Biochemist: How does a small binder grip helices where greasy side chains lie among charged and polar ones? The target is a SAV-6107-like HEPN domain-containing protein from Burkholderiales.

Target: MLRSFQRLASEPDAPVKQQATNAKDAVAWLQSAQVKLTDARQTAVSSGTRMDAAWDAVLMACLAVAAAQGWRITSDKGHHAAALEGAAQAVSLSVMAFDELDTLRDWRNRKYRAGFQVDSDELAEALELVESFLKTVANWFAEHHAKLLTRGLQP

Starting 92-residue minibinder: FLKSLLKVLLEELKDGEFDNPEEIYSTFSFLVSLYLGIYIGSSSKNPEKRQKEKDEFKKKFYPFYLKMKEAAENGGSKDDIAKLIKEFLKSL

Modelled complex:
Amino acid sequence: MLRSFQRLASEPDAPVKQQATNAKDAVAWLQSAQVKLTDARQTAVSSGTRMDAAWDAVLMACLAVAAAQGWRITSDKGHHAAALEGAAQAVSLSVMAFDELDTLRDWRNRKYRAGFQVDSDELAEALELVESFLKTVANWFAEHHAKLLTRGLQP
Amino acid sequence: FLKSLLKVLLEELKDGEFDNPEEIYSTFSFLVSLYLGIYIGSSSKNPEKRQKEKDEFKKKFYPFYLKMKEAAENGGSKDDIAKLIKEFLKSL
Repeated sequence: MLRSFQRLASEPDAPVKQQATNAKDAVAWLQSAQVKLTDARQTAVSSGTRMDAAWDAVLMACLAVAAAQGWRITSDKGHHAAALEGAAQAVSLSVMAFDELDTLRDWRNRKYRAGFQVDSDELAEALELVESFLKTVANWFAEHHAKLLTRGLQP
Repeated sequence: FLKSLLKVLLEELKDGEFDNPEEIYSTFSFLVSLYLGIYIGSSSKNPEKRQKEKDEFKKKFYPFYLKMKEAAENGGSKDDIAKLIKEFLKSL
């Protein structure tokens, strides 16, 4: 069962803190996520770099969801996992889709092992997951937070 | 996605939410860029087909963007920008 940002924030030493809803941050994170998705599609760089960008796109989309709901993710232990779980709950992601994205999050730990290589099939699957997730997040903003998107560029 | 957000933008214009035309067309451009990057960019696994779809959409979008930019630079009103957004919305 996916925990909400509110539930995650209630745990001791949680990497999730309440803040006022922030349209500028939400838009800035979405823009950054889009840039990272574009980077992940660049065939001129290594597959490892592309996988890093793919995860960054997911994380930044999660940070956008958090900002929209009035949460910030700290640098404390477990903050990537908390960002993903809270955002996945907020956008009503299936447990299966969450598990697939969480596997991408765990990929980062595997890259620090000697001899680690990125399989081209893994990269293709990651890109599909990231594209689907960013579309889910964008749909969620359009449905529930359209005014953050239309006002978030204002000074 | 895009249609619904452009309708929200037009409603906010009617409510007086924007100070100047530049804010309006900047927001319009941002919404279109999200659509291009996230929706059209993920429309096919074939990179050439995706690029063709992006190019086709840009051909539809770009004349409206240029008209909005020109209007804003030449002292056009927020209503002038809103009319262009309505025209673009009808073309979708």

Structural biologist: It must cover the nonpolar patches without stranding charges away from water. Every structure and binding verdict here is computed, not measured.

Biochemist: The first round changes the binder with L5->A and E12->D. Is the predicted effect enhancing, neutral or detrimental?

Structural biologist: Neutral, so the start remains the baseline. In helix 1, alanine loses leucine's packing against target A142, A146 and L149. Aspartate keeps the hydrogen bond to target T150 and salt bridge to R151, adding one to K147, which may compensate.

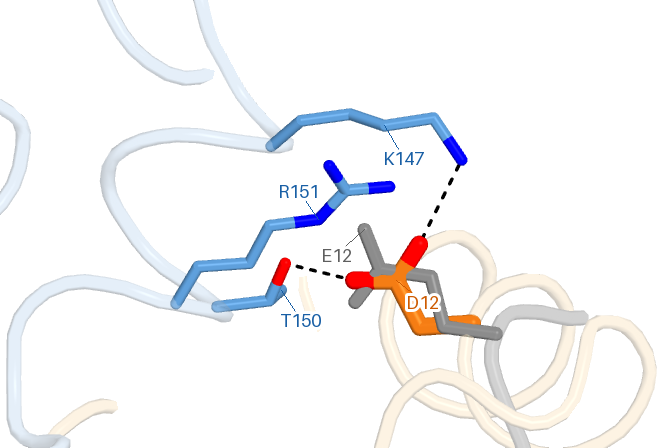
E12->D beside target K147, T150 and R151, with the old side chain gray, the new orange and the target blue. In every panel, a dashed line is a polar contact in that particular model; the text counts only contacts that most of the models share.

Biochemist: Could V8->R, T27->Y and I38->W weaken binding?

Structural biologist: Yes, the predicted loss is large, with no reliable binding mode. The original residues touch target A146, T150 and the L134/K135/A138 patch, respectively. All the replacements are bulkier, so crowding is plausible, but none can be singled out.

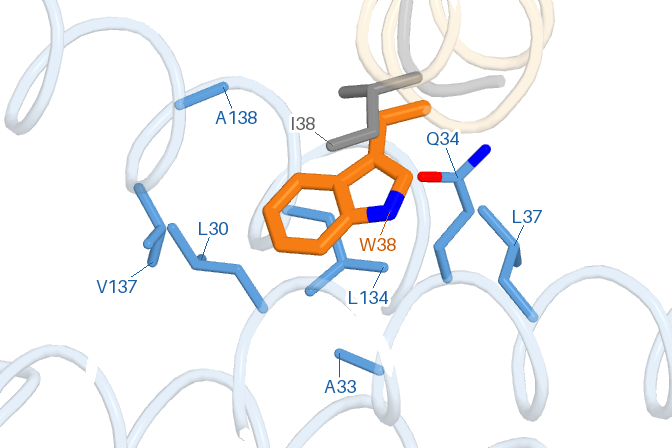
I38->W among target L30, A33, Q34, L37, L134, V137 and A138.

Biochemist: Are E12->Q and I38->L bad news?

Structural biologist: Yes, predicted binding weakens. Neutral glutamine still hydrogen-bonds to target T150 but loses the R151 salt bridge. Leucine, branched differently from isoleucine, keeps target L134 but leaves K135 and A138. Either loss could matter.

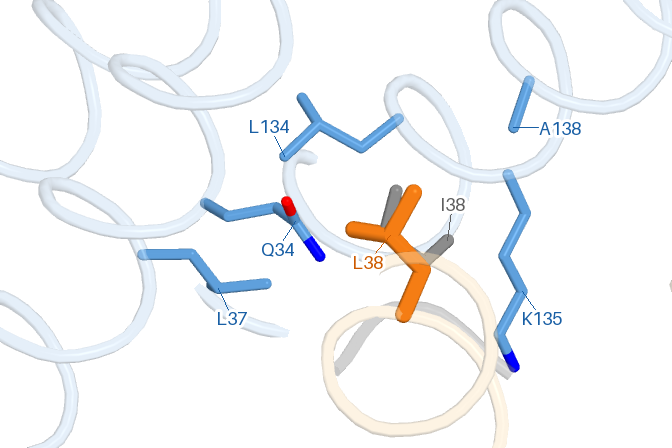
I38->L near target Q34, L37, L134, K135 and A138.

Biochemist: How would you classify E12->M, E23->Q and G41->L?

Structural biologist: Strongly detrimental in the model. Methionine trades glutamate's polar bonds for packing on target K147 and T150. Q23 stays peripheral, and L41 keeps the backbone hydrogen bond to target R41. Lost charge pairing and a stiffer loop are both possible causes.

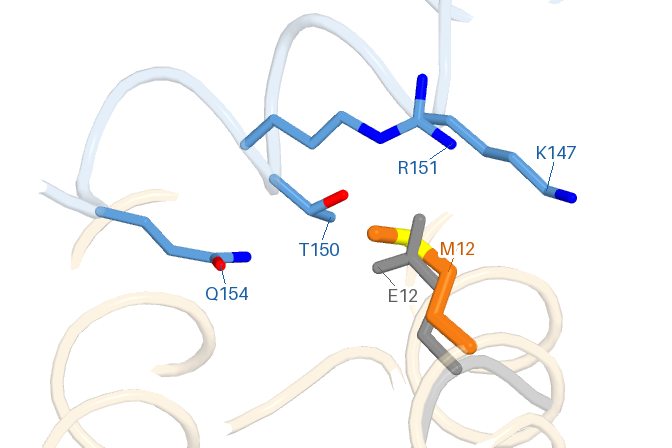
E12->M with target K147, T150, R151 and Q154.

Biochemist: Could L9->F and L31->F loosen the interaction?

Structural biologist: Yes, they likely do. Position 9 still only grazes target T150, while F31 in helix 2 adds T150 to its L149 contact. Binder S33 loses its backbone hydrogen bond to target Q34, so the rings may nudge that helix.

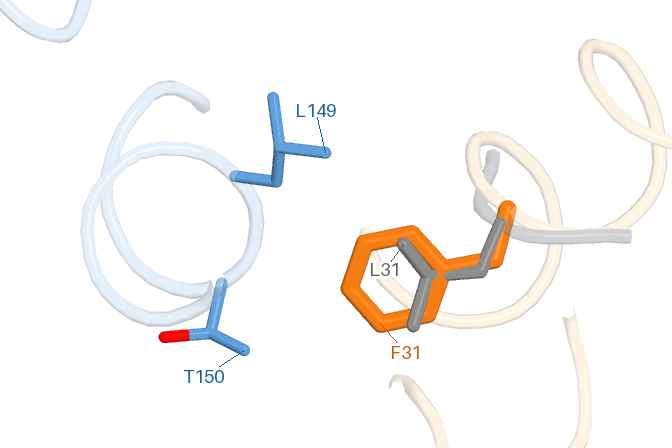
L31->F against target L149 and T150.

Biochemist: Do L9->P, E17->Q and S42->D spell trouble?

Structural biologist: Yes, predicted affinity falls and the binder shifts. Q17 exchanges a salt bridge with target R151 for packing on K147, and D42 withdraws from the similarly charged target E131. Proline may distort helix 1, as binder F1 and L5 both leave target A142.

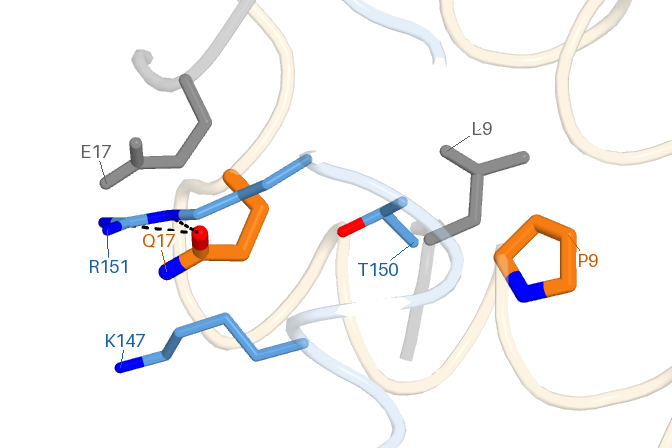
E17->Q and L9->P near target K147, T150 and R151.

Biochemist: Where do F1->M, E12->F and F18->I fall?

Structural biologist: They are predicted to be severely detrimental, leaving no credible docked arrangement. They remove the rings resting on target A138, A142 and Q154, plus the carboxylate serving T150 and R151. The blame can't be divided.

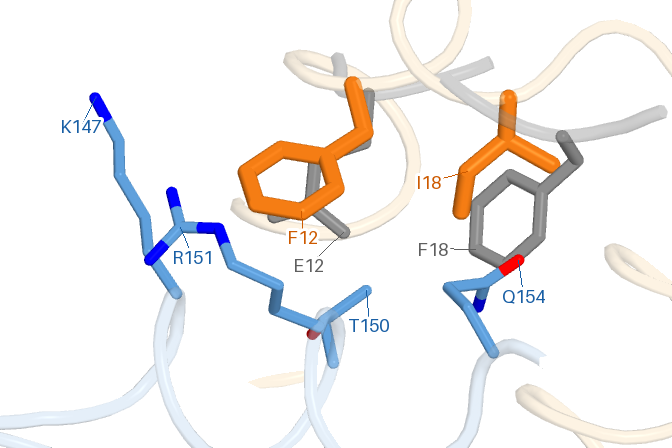
E12->F and F18->I with target K147, T150, R151 and Q154.

Biochemist: Could L31->A alone weaken binding?

Structural biologist: Yes, it likely does. Leucine reaches target L149, whereas alanine makes no lasting contact. With the phenylalanine result, this suggests a medium-sized side chain fits best, perhaps also supporting the binder's own helices.

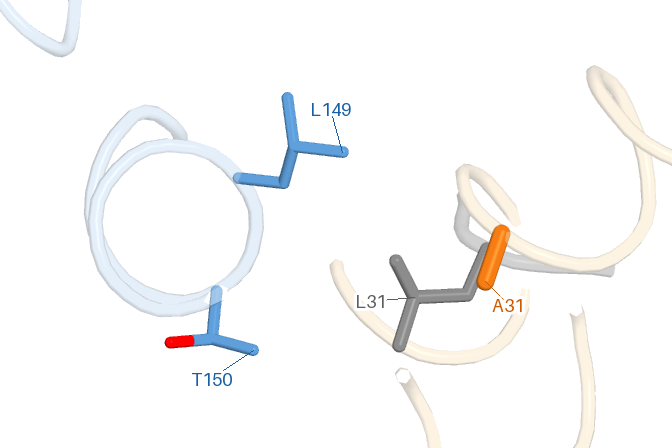
L31->A beside target L149 and T150.

Biochemist: Is Y39->F bad news?

Structural biologist: No, it's good news for predicted binding, and becomes the baseline. The helix 2 ring stays against target K135, A138 and N139, losing only its hydrogen bond to N139. That bond may not repay the cost of stripping water from the hydroxyl.

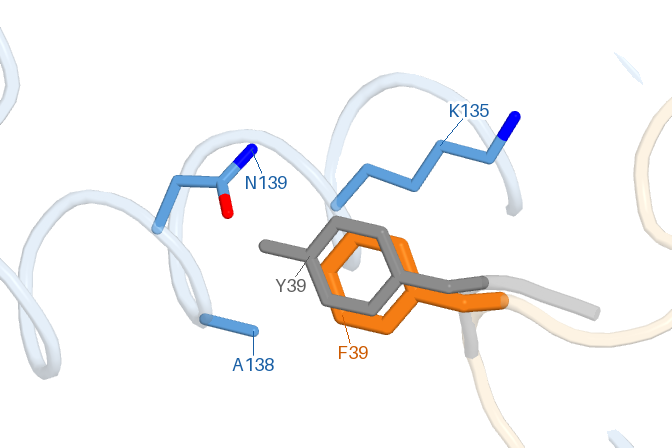
Y39->F against target K135, A138 and N139.

Biochemist: How does L5->M rate?

Structural biologist: Neutral in the model, so it isn't kept. Methionine covers target A142, A146 and L149 just as leucine does, a like-for-like nonpolar swap.

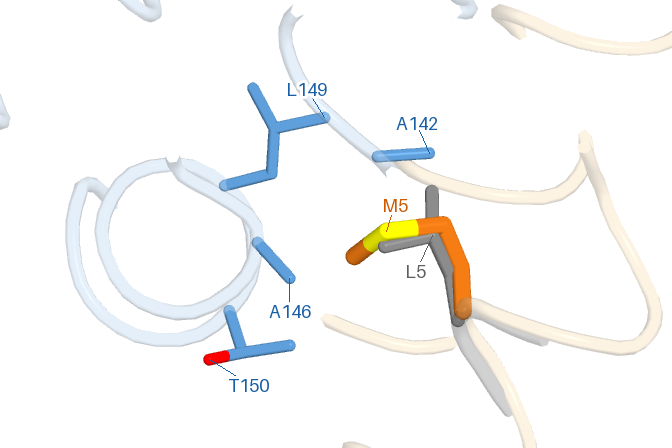
L5->M with target A142, A146, L149 and T150.

Biochemist: Could L5->M together with F30->L weaken binding?

Structural biologist: Unlikely; they should strengthen it, and both enter the baseline. M5 covers the same patch. Binder L30 keeps target L153 but releases V27, Q31 and L149, while binder S26 reaches P155 and binder L31 reaches L153. E12 even loses its salt bridge. Since methionine alone is neutral, F30->L probably drives the gain, perhaps letting helix 2 settle.

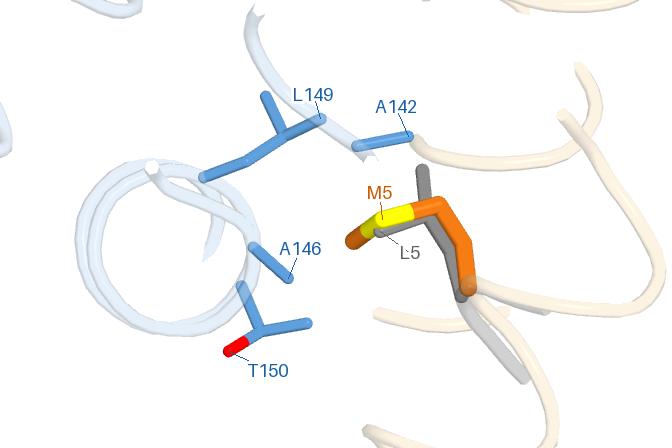
L5->M beside target A142, A146, L149 and T150.

Biochemist: Are E12->K and F39->W unwelcome?

Structural biologist: Yes, the prediction worsens. Lysine keeps target T150 and adds a hydrogen bond to Q154, but brings positive charge near K147 and R151. Tryptophan touches the same residues as phenylalanine, while binder I38 loses target A138. Repulsion or bulk could be responsible.

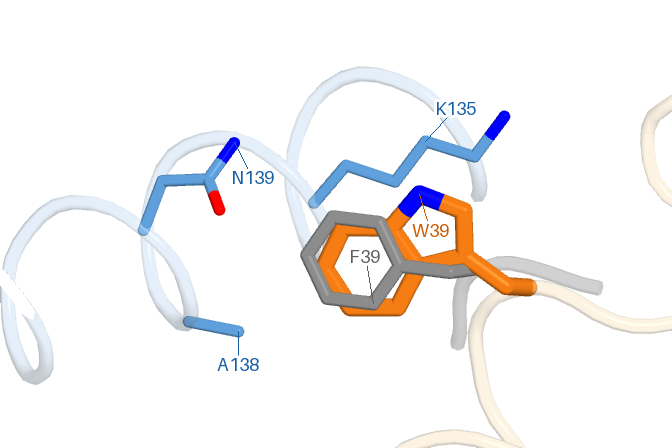
F39->W against target K135, A138 and N139.

Biochemist: What class do S4->T and E17->P get?

Structural biologist: Neutral by prediction, so the baseline stands. Threonine turns a glancing contact with target A142 into packing. In the loop, proline replaces the target R151 salt bridge with packing and a backbone hydrogen bond to Q154. Binder E12 regains R151, possibly compensating.

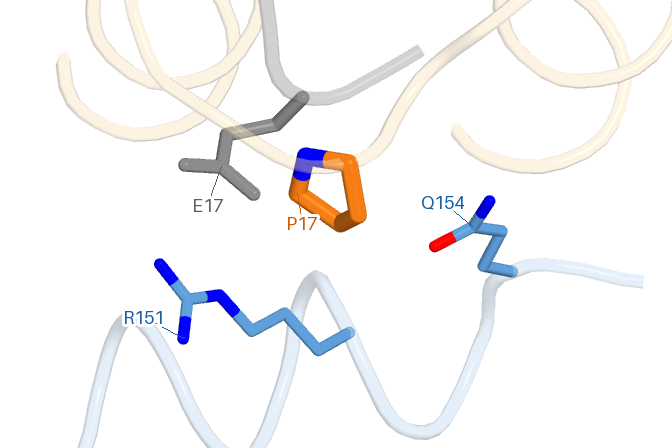
E17->P near target R151 and Q154.

Biochemist: Could S42->A cost affinity?

Structural biologist: Unlikely; it should stay similar, and serine remains. Alanine still lies against target E131 but cannot hydrogen-bond to K135, so that loop bond seems to contribute little.

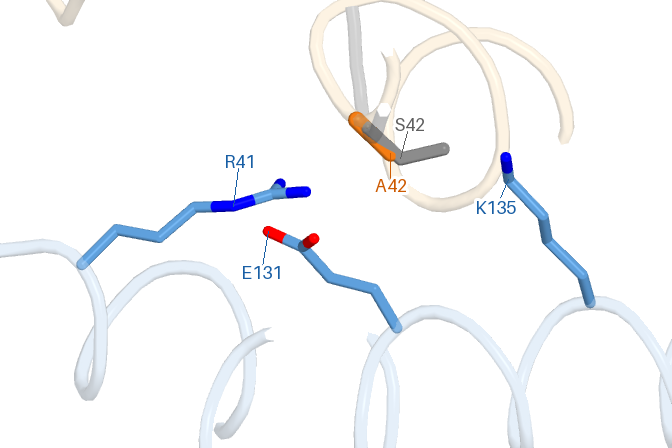
S42->A with target R41, E131 and K135.

Biochemist: Is L34->K bad news?

Structural biologist: Yes, very bad: the prediction finds no dependable complex. Binder L34 in helix 2 nestles against target L30 and Q31, where lysine would presumably bury an unpaired charge.

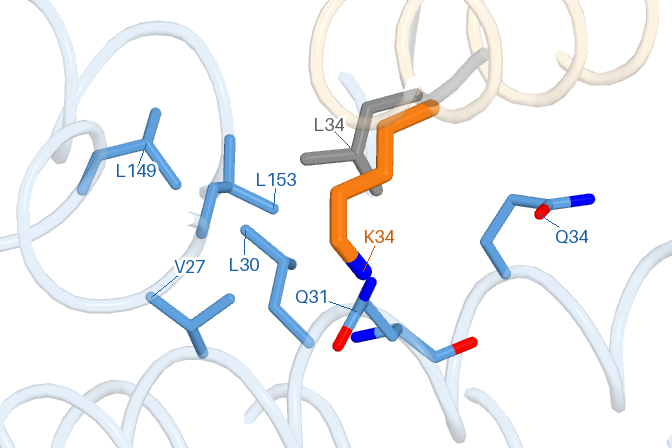
L34->K laid onto the earlier design's pose, with target V27, L30, Q31, Q34, L149 and L153.

Biochemist: How would you classify F18->Q, E23->I and F61->Y?

Structural biologist: Enhancing in the model, and all are kept. Q18 stays against target Q154 and adds a hydrogen bond to the T150 backbone. Where glutamate merely brushes target P155, I23 packs against L153, Q154 and P155. Position 61, in helix 3, has no persistent target contact either way. Better coverage of the target's tail may explain the gain, though no change is isolated.

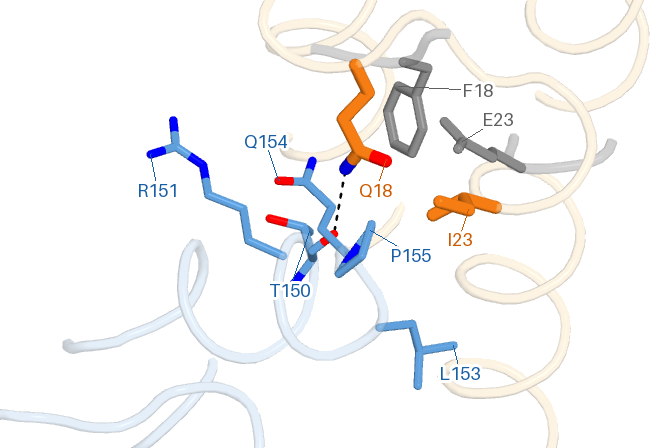
F18->Q and E23->I with target T150, R151, L153, Q154 and P155.

Biochemist: Which design is best overall?

Structural biologist: That one, carrying L5->M, F18->Q, E23->I, F30->L, Y39->F and F61->Y. Its modelled interface is confident, and its predicted binding far exceeds the start's.

Final sequence: FLKSMLKVLLEELKDGEQDNPEIIYSTFSLLVSLYLGIFIGSSSKNPEKRQKEKDEFKKKYYPFYLKMKEAAENGGSKDDIAKLIKEFLKSL

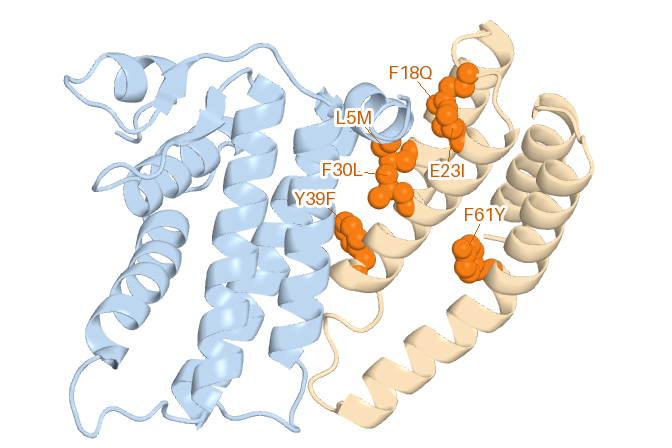
The final complex, target pale blue and binder pale orange, with changed side chains as orange spheres.

Biochemist: So what does this target want?

Structural biologist: The predictions favor a nonpolar helix 2 face of moderate bulk: leucine at binder positions 30, 31 and 34, and phenylalanine at 39 against target K135, A138 and N139. Binder F1 and leucine or methionine at 5 cover the patch around target A142.

Evidence from combined changes also favors binder I38, I23 against the target's tail, Q18 bonding to target T150's backbone, and an acid at 12 near R151, although that salt bridge isn't indispensable.

Avoid lysine at binder position 34 and alanine at 31, and be wary of proline within helix 1 or bulkier rings at 27, 31, 38 and 39. Hydrogen bonds don't always earn their place: those from binder positions 39 and 42 can go without predicted loss.